Client: The target is an EthD domain-containing protein from a Spirochaetota bacterium.

Target sequence: MMKVYTLHKLKKGSTMEDYKKWSPEDQRVNHEHPLVKSFEVYEVIGADKNTLPEIPLGKDAPFDVIEITEVESWEDFVKLCKDDKLEEIEKTWTEKFLDEDSLVVIAVRKI

Starting antibody Fv: VH: QVQLVESGAEVKKPGSSVKVSCKASGGSSKSYDYSWVRQAPGRGLEWMGRFKPLFGITNYAQNFPGRVTITADKSTSTVYMELRSLTSDDTAVYYCARMEIGRGMDVWGQGTMVTVSS VL: AIRMTQSPSTLSASVGDRVTITCRASQTVGTKLAWYQQKPGKAPKLLIYDASTLQSGVPSRFSGSGSGTEFTLTISSLQPDDFATYYCQQYYASSPFTFGQGTRLEIK

In silico complex, binder last:
Amino acid sequence: MMKVYTLHKLKKGSTMEDYKKWSPEDQRVNHEHPLVKSFEVYEVIGADKNTLPEIPLGKDAPFDVIEITEVESWEDFVKLCKDDKLEEIEKTWTEKFLDEDSLVVIAVRKI
Amino acid sequence: QVQLVESGAEVKKPGSSVKVSCKASGGSSKSYDYSWVRQAPGRGLEWMGRFKPLFGITNYAQNFPGRVTITADKSTSTVYMELRSLTSDDTAVYYCARMEIGRGMDVWGQGTMVTVSS
Amino acid sequence: AIRMTQSPSTLSASVGDRVTITCRASQTVGTKLAWYQQKPGKAPKLLIYDASTLQSGVPSRFSGSGSGTEFTLTISSLQPDDFATYYCQQYYASSPFTFGQGTRLEIK
């Protein structure tokens, strides 16, 4: 069992408001896929390298969106990425919402 | 404006391998996939597989059992197709083609003739 | 694999004719169907995608229709430049993507 973090900025000209209108369809398609054990999508609300409680959370985060996909293995994540059932949501994501130069994919396992 | 430029024609012996390159002039994008399609002389079109830059993923046509490898070099915007264990049935023009994710192939290379003869 | 069958295999027509080429899939492909034109010695050229959407730069005399298992490519008034072979292609299932066998359009 592993989690795959997909982190990215929104494409120039798109908004978090528009992303949030689309995201439920993205989440529905992922949740319906038999290889997906869980799928969660988070808005990044800030980042700060200095964690001081009296200081407002910084606004200059390197990402706008974090997706967390739970799968059995890396091989299952690769199968998911090849699946034709996800092509339409991938098209909308890449055309409207993904700043492609910002994309980071991180696979993790719980210690 | 994107152009796909393929490597030159090749003459090969049965049992050998061929590697064809496809350079995307004007760069590549994660919103496009790159397919390889071949056409034997006087015959129709046959899809061989694709490279999906989005996650660096490849998928292959099942009718080339273990003989095709598709790779890419992002720094040069170049996609490669290697076909192994060649027979005379592999004599064809090999095209690379760009496609929008989930769409048709809107840009094609000029084609690479591969001739397999003894 | 999803079989794509075109008819007719060869079609002879005159300049100005309305031409229709049919593509039949062995199972549903929804609207994930493209049409290509290929001239001898040249790469295929995309005409129609998503069954009915005209590719940018393609003359409006070309049109596509259909969904599921039956699709048509229509040329409303045949021009001399339209002499070519036409292919349909499904991209509904990448196991594998498949093309029709082609329709050779000959000008009488």
């Amino acid at each position: 069992m592993m989690k795959v973090y997909t982190l990215h900025k929104l494409k120039k000209g798109s908004t978090m408001e528009d992303y949030k209108k689309w995201s439920p369809e993205d989440q529905r398609v992922n949740h319906e896929h038999p290889l997906v054990k869980s799928f969660e999508v988070y808005e990044v609300i800030g980042a700060d390298k200095n964690t001081l409680p009296e200081i407002p959370l910084g606004k200059d985060a390197p990402f706008d969106v974090i997706e967390i996909t739970e799968v059995e293995s890396w091989e299952d994540f690769v199968k998911l990425c090849k699946d034709d059932k996800l092509e339409e949501i991938e098209k909308t994501w890449t055309e409207k919402f993904l700043d492609e130069d910002s994309l980071v994919v991180i696979a993790v396992r719980k210690i | 404006q994107v152009q796909l430029v393929e490597s030159g024609a090749e003459v090969k012996k049965p049992g050998s391998s061929v590697k064809v390159s496809c350079k995307a002039s004007g760069g590549s994008s994660k919103s496009y996939d790159y397919s390889w399609v071949r056409q034997a002389p006087g015959r129709g079109l046959e899809w061989m597989g694709r490279f999906k830059p989005l996650f660096g993923i490849t998928n292959y046509a099942q009718n080339f059992p273990g003989r095709v490898t598709i790779t890419a070099d992002k720094s040069t915007s170049t996609v490669y197709m290697e076909l192994r264990s060649l027979t005379s049935d592999d004599t064809a023009v090999y095209y690379c083609a760009r496609m929008e994710i989930g769409r048709g192939m809107d840009v094609w290379g000029q084609g690479t003739m591969v001739t397999v003869s003894s | 694999a999803i079989r794509m069958t075109q008819s007719p295999s060869t079609l002879s027509a005159s300049v100005g004719d309305r031409v229709t080429i049919t593509c039949r899939a062995s199972q549903t492909v929804g609207t994930k169907l493209a049409w290509y034109q290929q001239k001898p010695g040249k790469a295929p050229k995309l005409l129609i995608y998503d069954a009915s959407t005209l590719q940018s730069g393609v003359p409006s005399r070309f049109s596509g229709s259909g969904s599921g298992t039956e699709f048509t490519l229509t040329i409303s008034s045949l021009q001399p430049d339209d002499f070519a072979t036409y292919y349909c292609q499904q991209y509904y299932a990448s196991s594998p993507f498949t093309f029709g066998q082609g329709t050779r359009l000959e000008i009488k």

Consultant: All structures and binding changes discussed here are computed, not measured.

Client: Numbering each chain sequentially, what happens in the first trial, VH R50->Y with VH R103->H?

Consultant: Computed binding goes down sharply, and the complex cannot be placed reliably. R50 in CDR-H2 formed salt bridges with target D84 and E87, while R103 in CDR-H3 lay against the like-charged target K91. Losing the bridges is a plausible cause, but the paired substitutions cannot be separated.

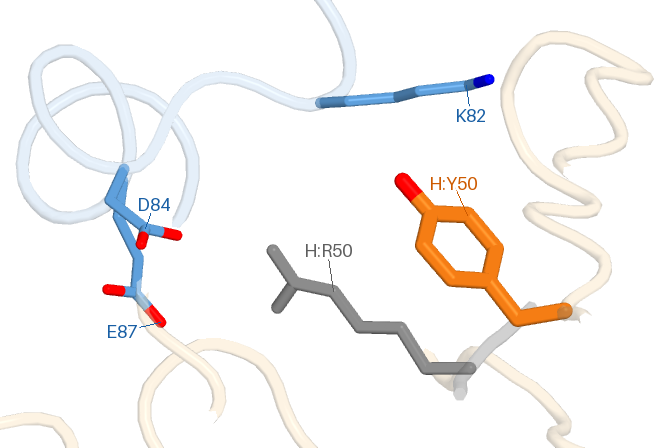
VH R50->Y near target K82, D84 and E87, with the old side chain gray, the new one orange and target residues blue. These views use one predicted model apiece and draw its polar contacts as dashes; a bond that most other predictions lack is treated as absent in the text.

Client: What about VH M99->Q in CDR-H3?

Consultant: The predicted effect is positive, making this the best design so far. Neither methionine nor the more polar glutamine keeps a contact with the target, so the contacts leave the gain unexplained.

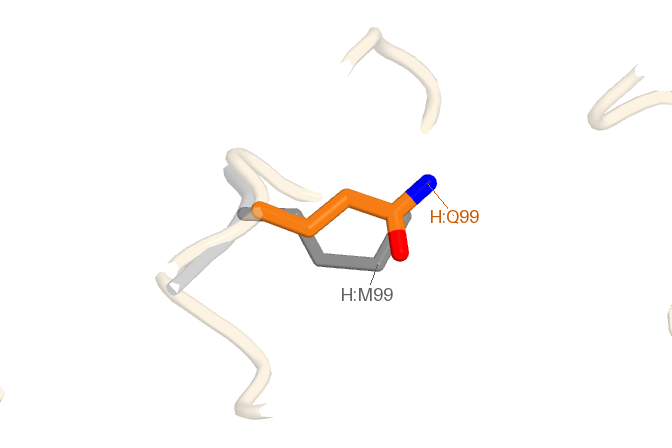
VH M99->Q, with no target residue close enough to draw.

Client: Keeping Q99, how does VH F55->I in CDR-H2 fare?

Consultant: It is about level by the score, so F55 stays. The ring lies against target C81, W93 and V105, whereas isoleucine reaches only C81. Neighboring VH L54 picks up target L98 and L103, which may compensate.

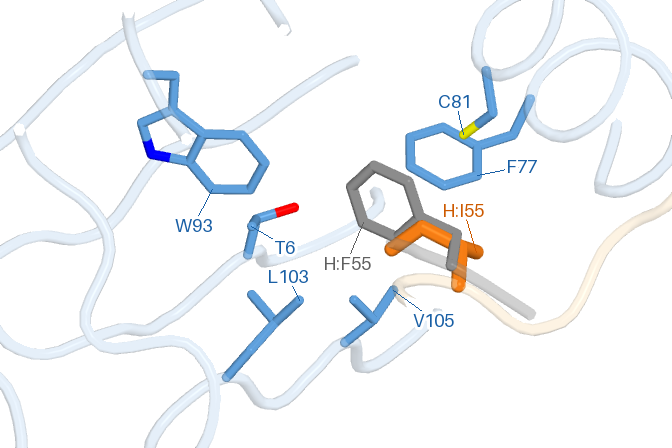
VH F55->I among target T6, F77, C81, W93, L103 and V105.

Client: And VH E100->K in CDR-H3?

Consultant: This is expected to enhance affinity and is carried forward. The glutamate paired with target K91 but sat near the acidic target E95. Lysine rests against E95, and VH R103 gains a salt bridge to that residue. Relieving repulsion seems to outweigh the lost pairing.

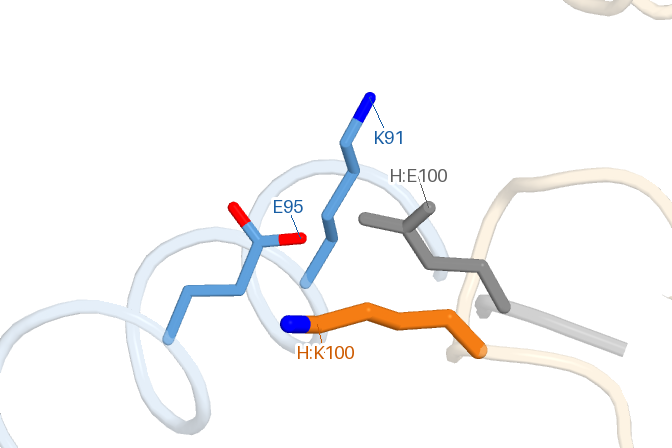
VH E100->K beside target K91 and E95.

Client: With Q99 and K100 in place, what does VH S31->Q do in CDR-H1?

Consultant: Computed binding barely moves, and serine stays. It only grazes target T94 and E100. The longer glutamine settles against T94, but VH I101 loses its contact there, so this may be an even exchange.

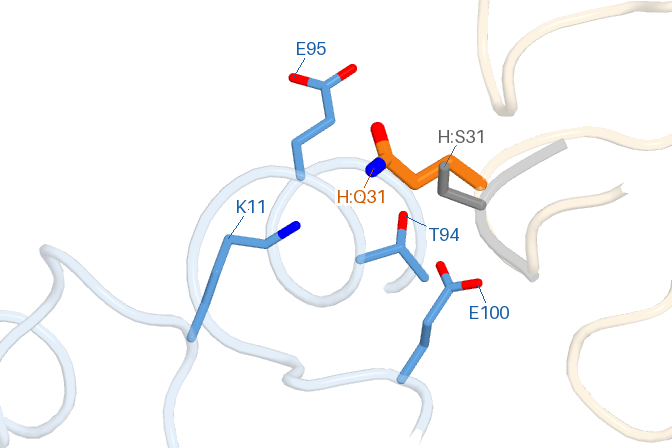
VH S31->Q near target K11, T94, E95 and E100.

Client: And VH S31->F?

Consultant: That is inferior by the score to the best design so far. The ring reaches target T94, L98 and E100, but VH K100 loses touch with target E95, and VH R103 with target K91. Its bulk may disturb the fit of CDR-H3.

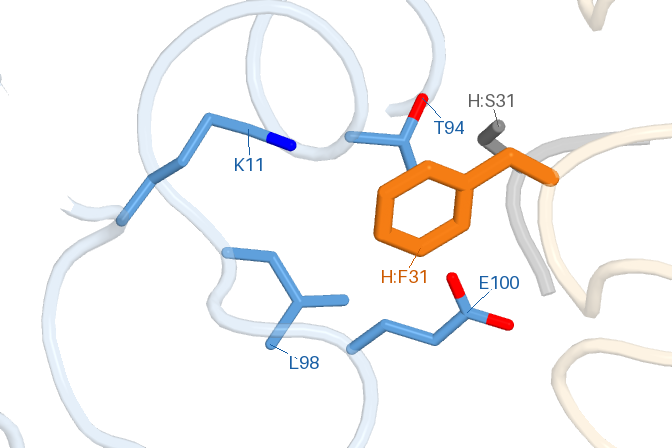
VH S31->F near target K11, T94, L98 and E100.

Client: What about VH S31->D?

Consultant: The predicted effect is negative, so S31 remains. Aspartate touches target T94 but brings a negative charge close to target E100. Repulsion is a likely cause, since neutral glutamine is tolerated.

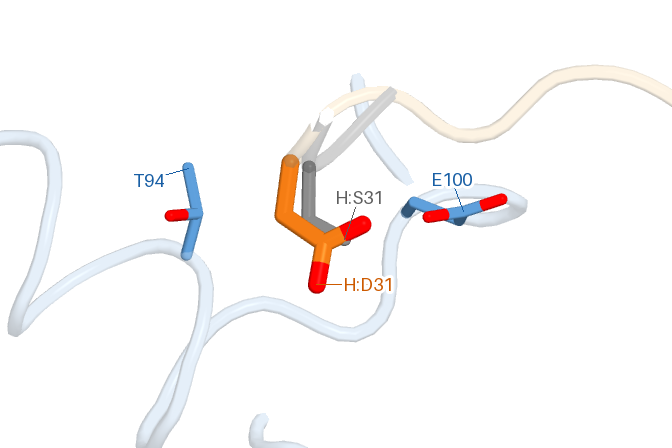
VH S31->D beside target T94 and E100.

Client: How does VL A93->K in CDR-L3 compare?

Consultant: Predicted affinity is essentially unchanged, and the substitution is not kept. Like alanine, lysine only brushes target D84. No salt bridge forms, so an opposite charge nearby is apparently not enough.

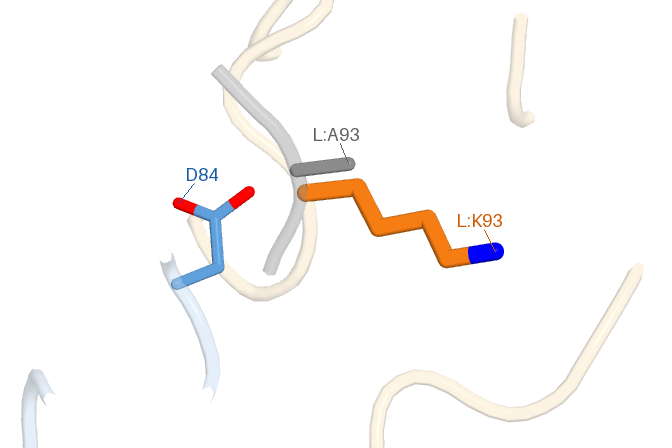
VL A93->K near target D84.

Client: What if VH I57->V in CDR-H2 is combined with VL A93->V?

Consultant: Computed binding goes up, and both join the best design so far. VH V57 gives up isoleucine's contact with target V78 but keeps C81 and K82, and VH K52 now lies against K82 too. VL V93 still only skims target D84. The shorter side chain at VH 57 may let the loop settle, but neither substitution can be credited alone.

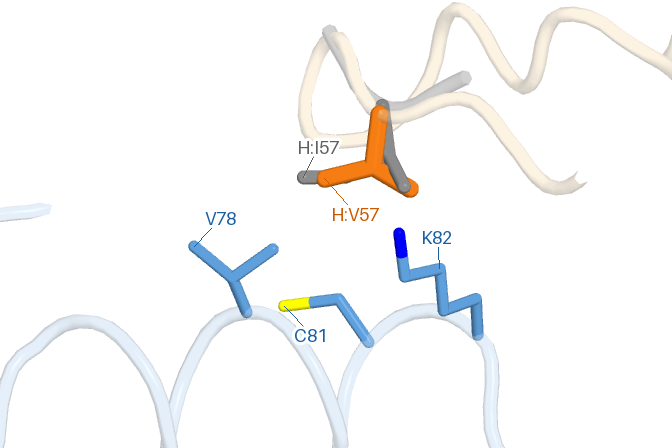
VH I57->V beside target V78, C81 and K82.

Client: From there, what does VH G102->K do in CDR-H3?

Consultant: The predicted effect is neutral, so glycine stays. Its backbone hydrogen bond to target E87 gives way to side-chain packing and a salt bridge with the same residue. One polar link seems simply to replace another.

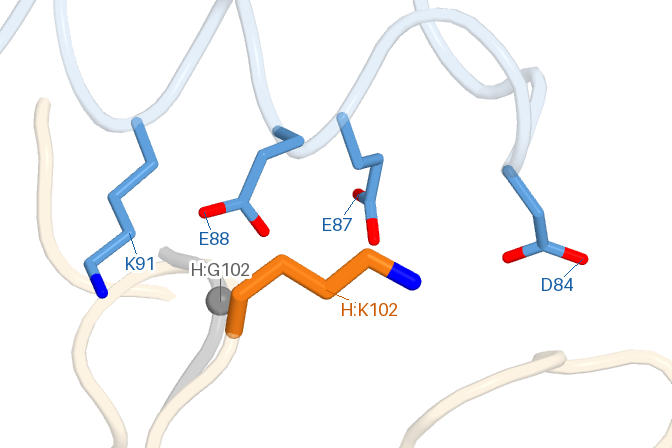
VH G102->K near target D84, E87, E88 and K91.

Client: And VH K100->S?

Consultant: It is about equal by the score, and K100 is retained. Serine loses the contact with target E95, while VH S31 gains a hydrogen bond to target E100. This suggests the earlier gain at VH 100 owes more to removing glutamate than to adding lysine.

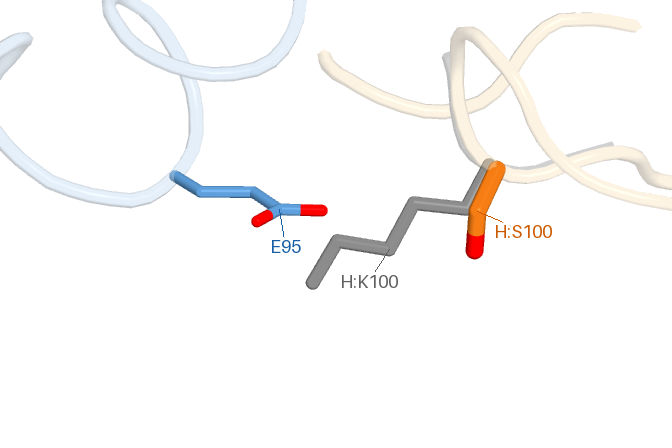
VH K100->S beside target E95.

Client: What comes of VH K52->M with VH V57->D, both in CDR-H2?

Consultant: The pair is expected to reduce affinity greatly, leaving no dependable model of the complex. Methionine cannot make the salt bridges that K52 forms with target E87 and E90. Aspartate puts a charge where valine nestles against target C81 and K82. Either could be responsible, and neither is kept.

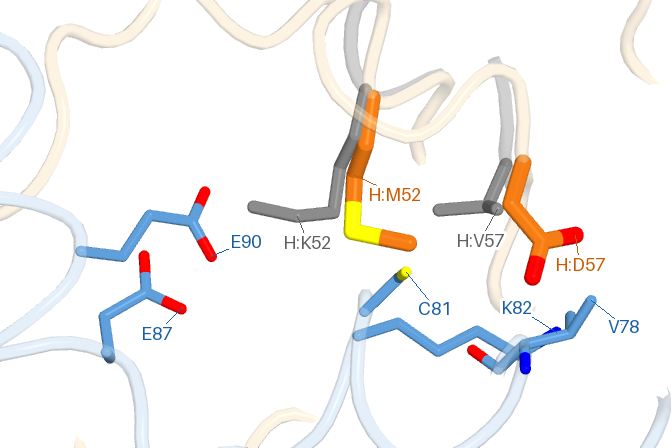
VH K52->M and V57->D, laid onto the earlier design's pose, with target V78, C81, K82, E87 and E90.

Client: How about VH K30->H in CDR-H1?

Consultant: Computed binding goes down, so lysine stays. Histidine preserves both the backbone hydrogen bond and the packing with target E100, though VH I101 loses target T94. The local contacts explain little, but a mostly neutral histidine may suit the acidic neighbor less well.

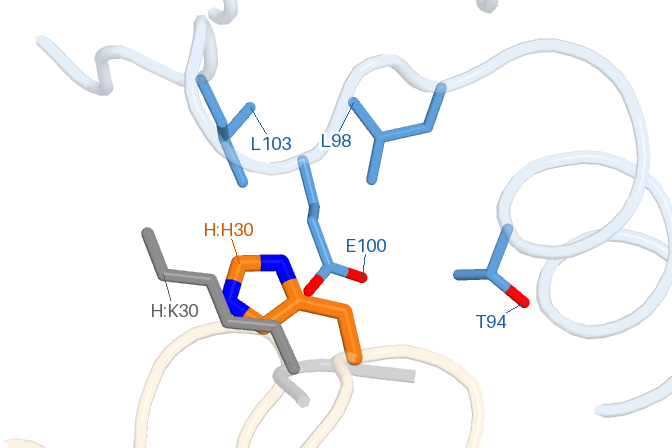
VH K30->H near target T94, L98, E100 and L103.

Client: What does VH R103->G do?

Consultant: It is superior by the score and becomes the best design so far. Arginine bridged to target E95 but also sat near the positive target K91, and glycine does neither. VH K30 and S31 gain hydrogen bonds to target E100. Less repulsion or a more flexible loop may allow better seating.

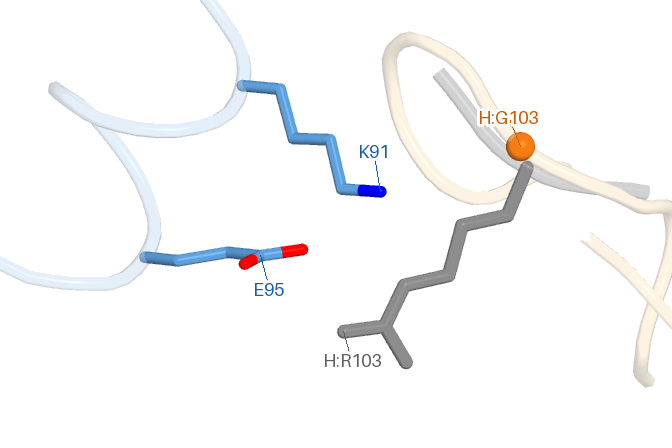
VH R103->G near target K91 and E95.

Client: With G103 kept, what about VL K32->A in CDR-L1?

Consultant: Little change in affinity is expected, and K32 stays. Alanine loses a salt bridge with target E88 but also removes a like charge near target K91, which gains a backbone hydrogen bond from VH G102. These effects may cancel.

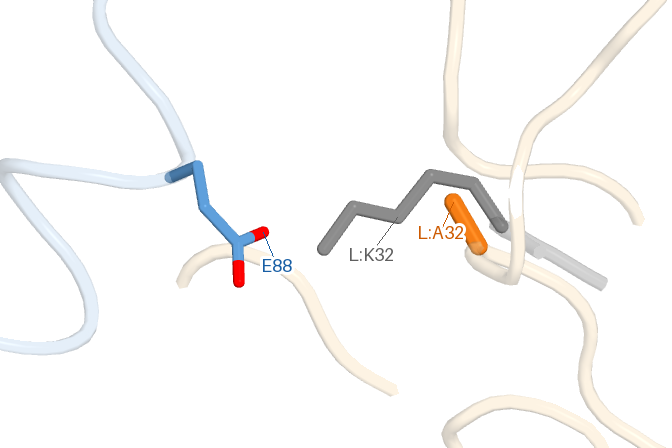
VL K32->A beside target E88.

Client: And VH R50->F?

Consultant: The predicted effect is strongly negative, so arginine stays. The salt bridge with target E87 disappears, and phenylalanine finds no lasting contact. VH K30 and S31 also lose hydrogen bonds to target E100. This substitution stands alone, supporting the idea that losing R50 also hurts the tyrosine variant.

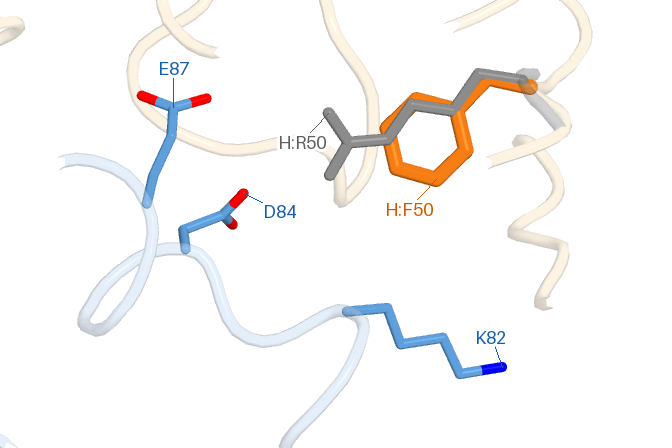
VH R50->F near target K82, D84 and E87.

Client: How does VL Y92->L in CDR-L3 fare?

Consultant: Computed binding holds about steady, and tyrosine is retained. Both residues only graze target D84, so the ring seems to matter little. VH K30 and N59 each lose a hydrogen bond to the target's backbone, without evident cost.

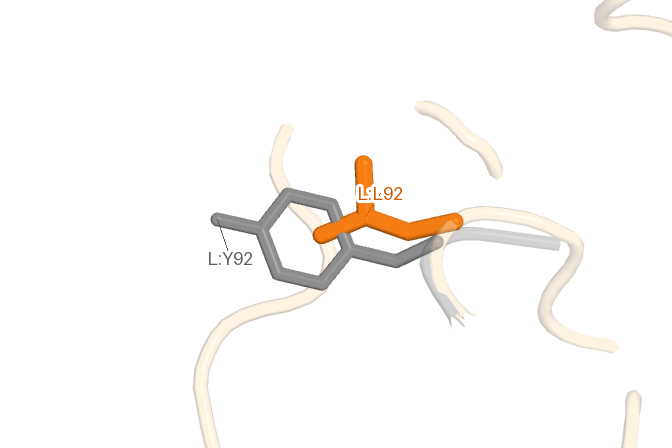
VL Y92->L, with no target residue close enough to draw.

Client: Which design is best overall?

Consultant: The one carrying VH I57->V, M99->Q, E100->K and R103->G with VL A93->V. It is far superior to the start by the score, and its interface is modelled with confidence.

Final sequences: VH: QVQLVESGAEVKKPGSSVKVSCKASGGSSKSYDYSWVRQAPGRGLEWMGRFKPLFGVTNYAQNFPGRVTITADKSTSTVYMELRSLTSDDTAVYYCARQKIGGGMDVWGQGTMVTVSS VL: AIRMTQSPSTLSASVGDRVTITCRASQTVGTKLAWYQQKPGKAPKLLIYDASTLQSGVPSRFSGSGSGTEFTLTISSLQPDDFATYYCQQYYVSSPFTFGQGTRLEIK

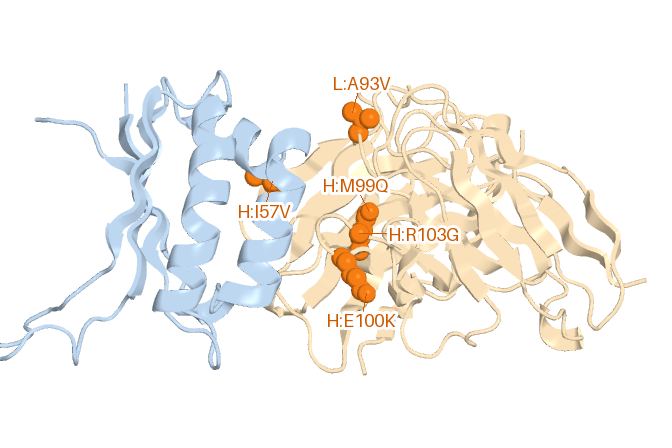
The final complex, with the target pale blue, the binder pale orange and side chains that differ from the start as orange spheres.

Client: What does this target want from a binder?

Consultant: The predictions favor positive side chains facing target E87 and E90. VH R50 has the clearest support, while VH K52 bridges to both acids but is altered only in a pair. Beside them, hydrophobic VH L54, F55 and V57 cover the patch around target C81, W93 and L103, with isoleucine tolerated at 55. VH I101 lies along target E87, E90, K91 and T94.

Target E100 takes hydrogen bonds from VH S29, K30 and S31, where lysine is favored over histidine at 30 and a neutral polar residue suits 31. VL S94 hydrogen-bonds to target D84. In CDR-H3, the predictions favor glutamine at 99, lysine or serine at 100, and glycine at 103.

They argue against aromatic replacements for VH R50, a bulky ring or acid at VH 31, an acid at VH 100, and combining methionine at VH 52 with aspartate at 57. Positive charge is not a general remedy, since extra lysines at VH 102 and VL 93 bring no predicted gain, and target K91 lies among the acids.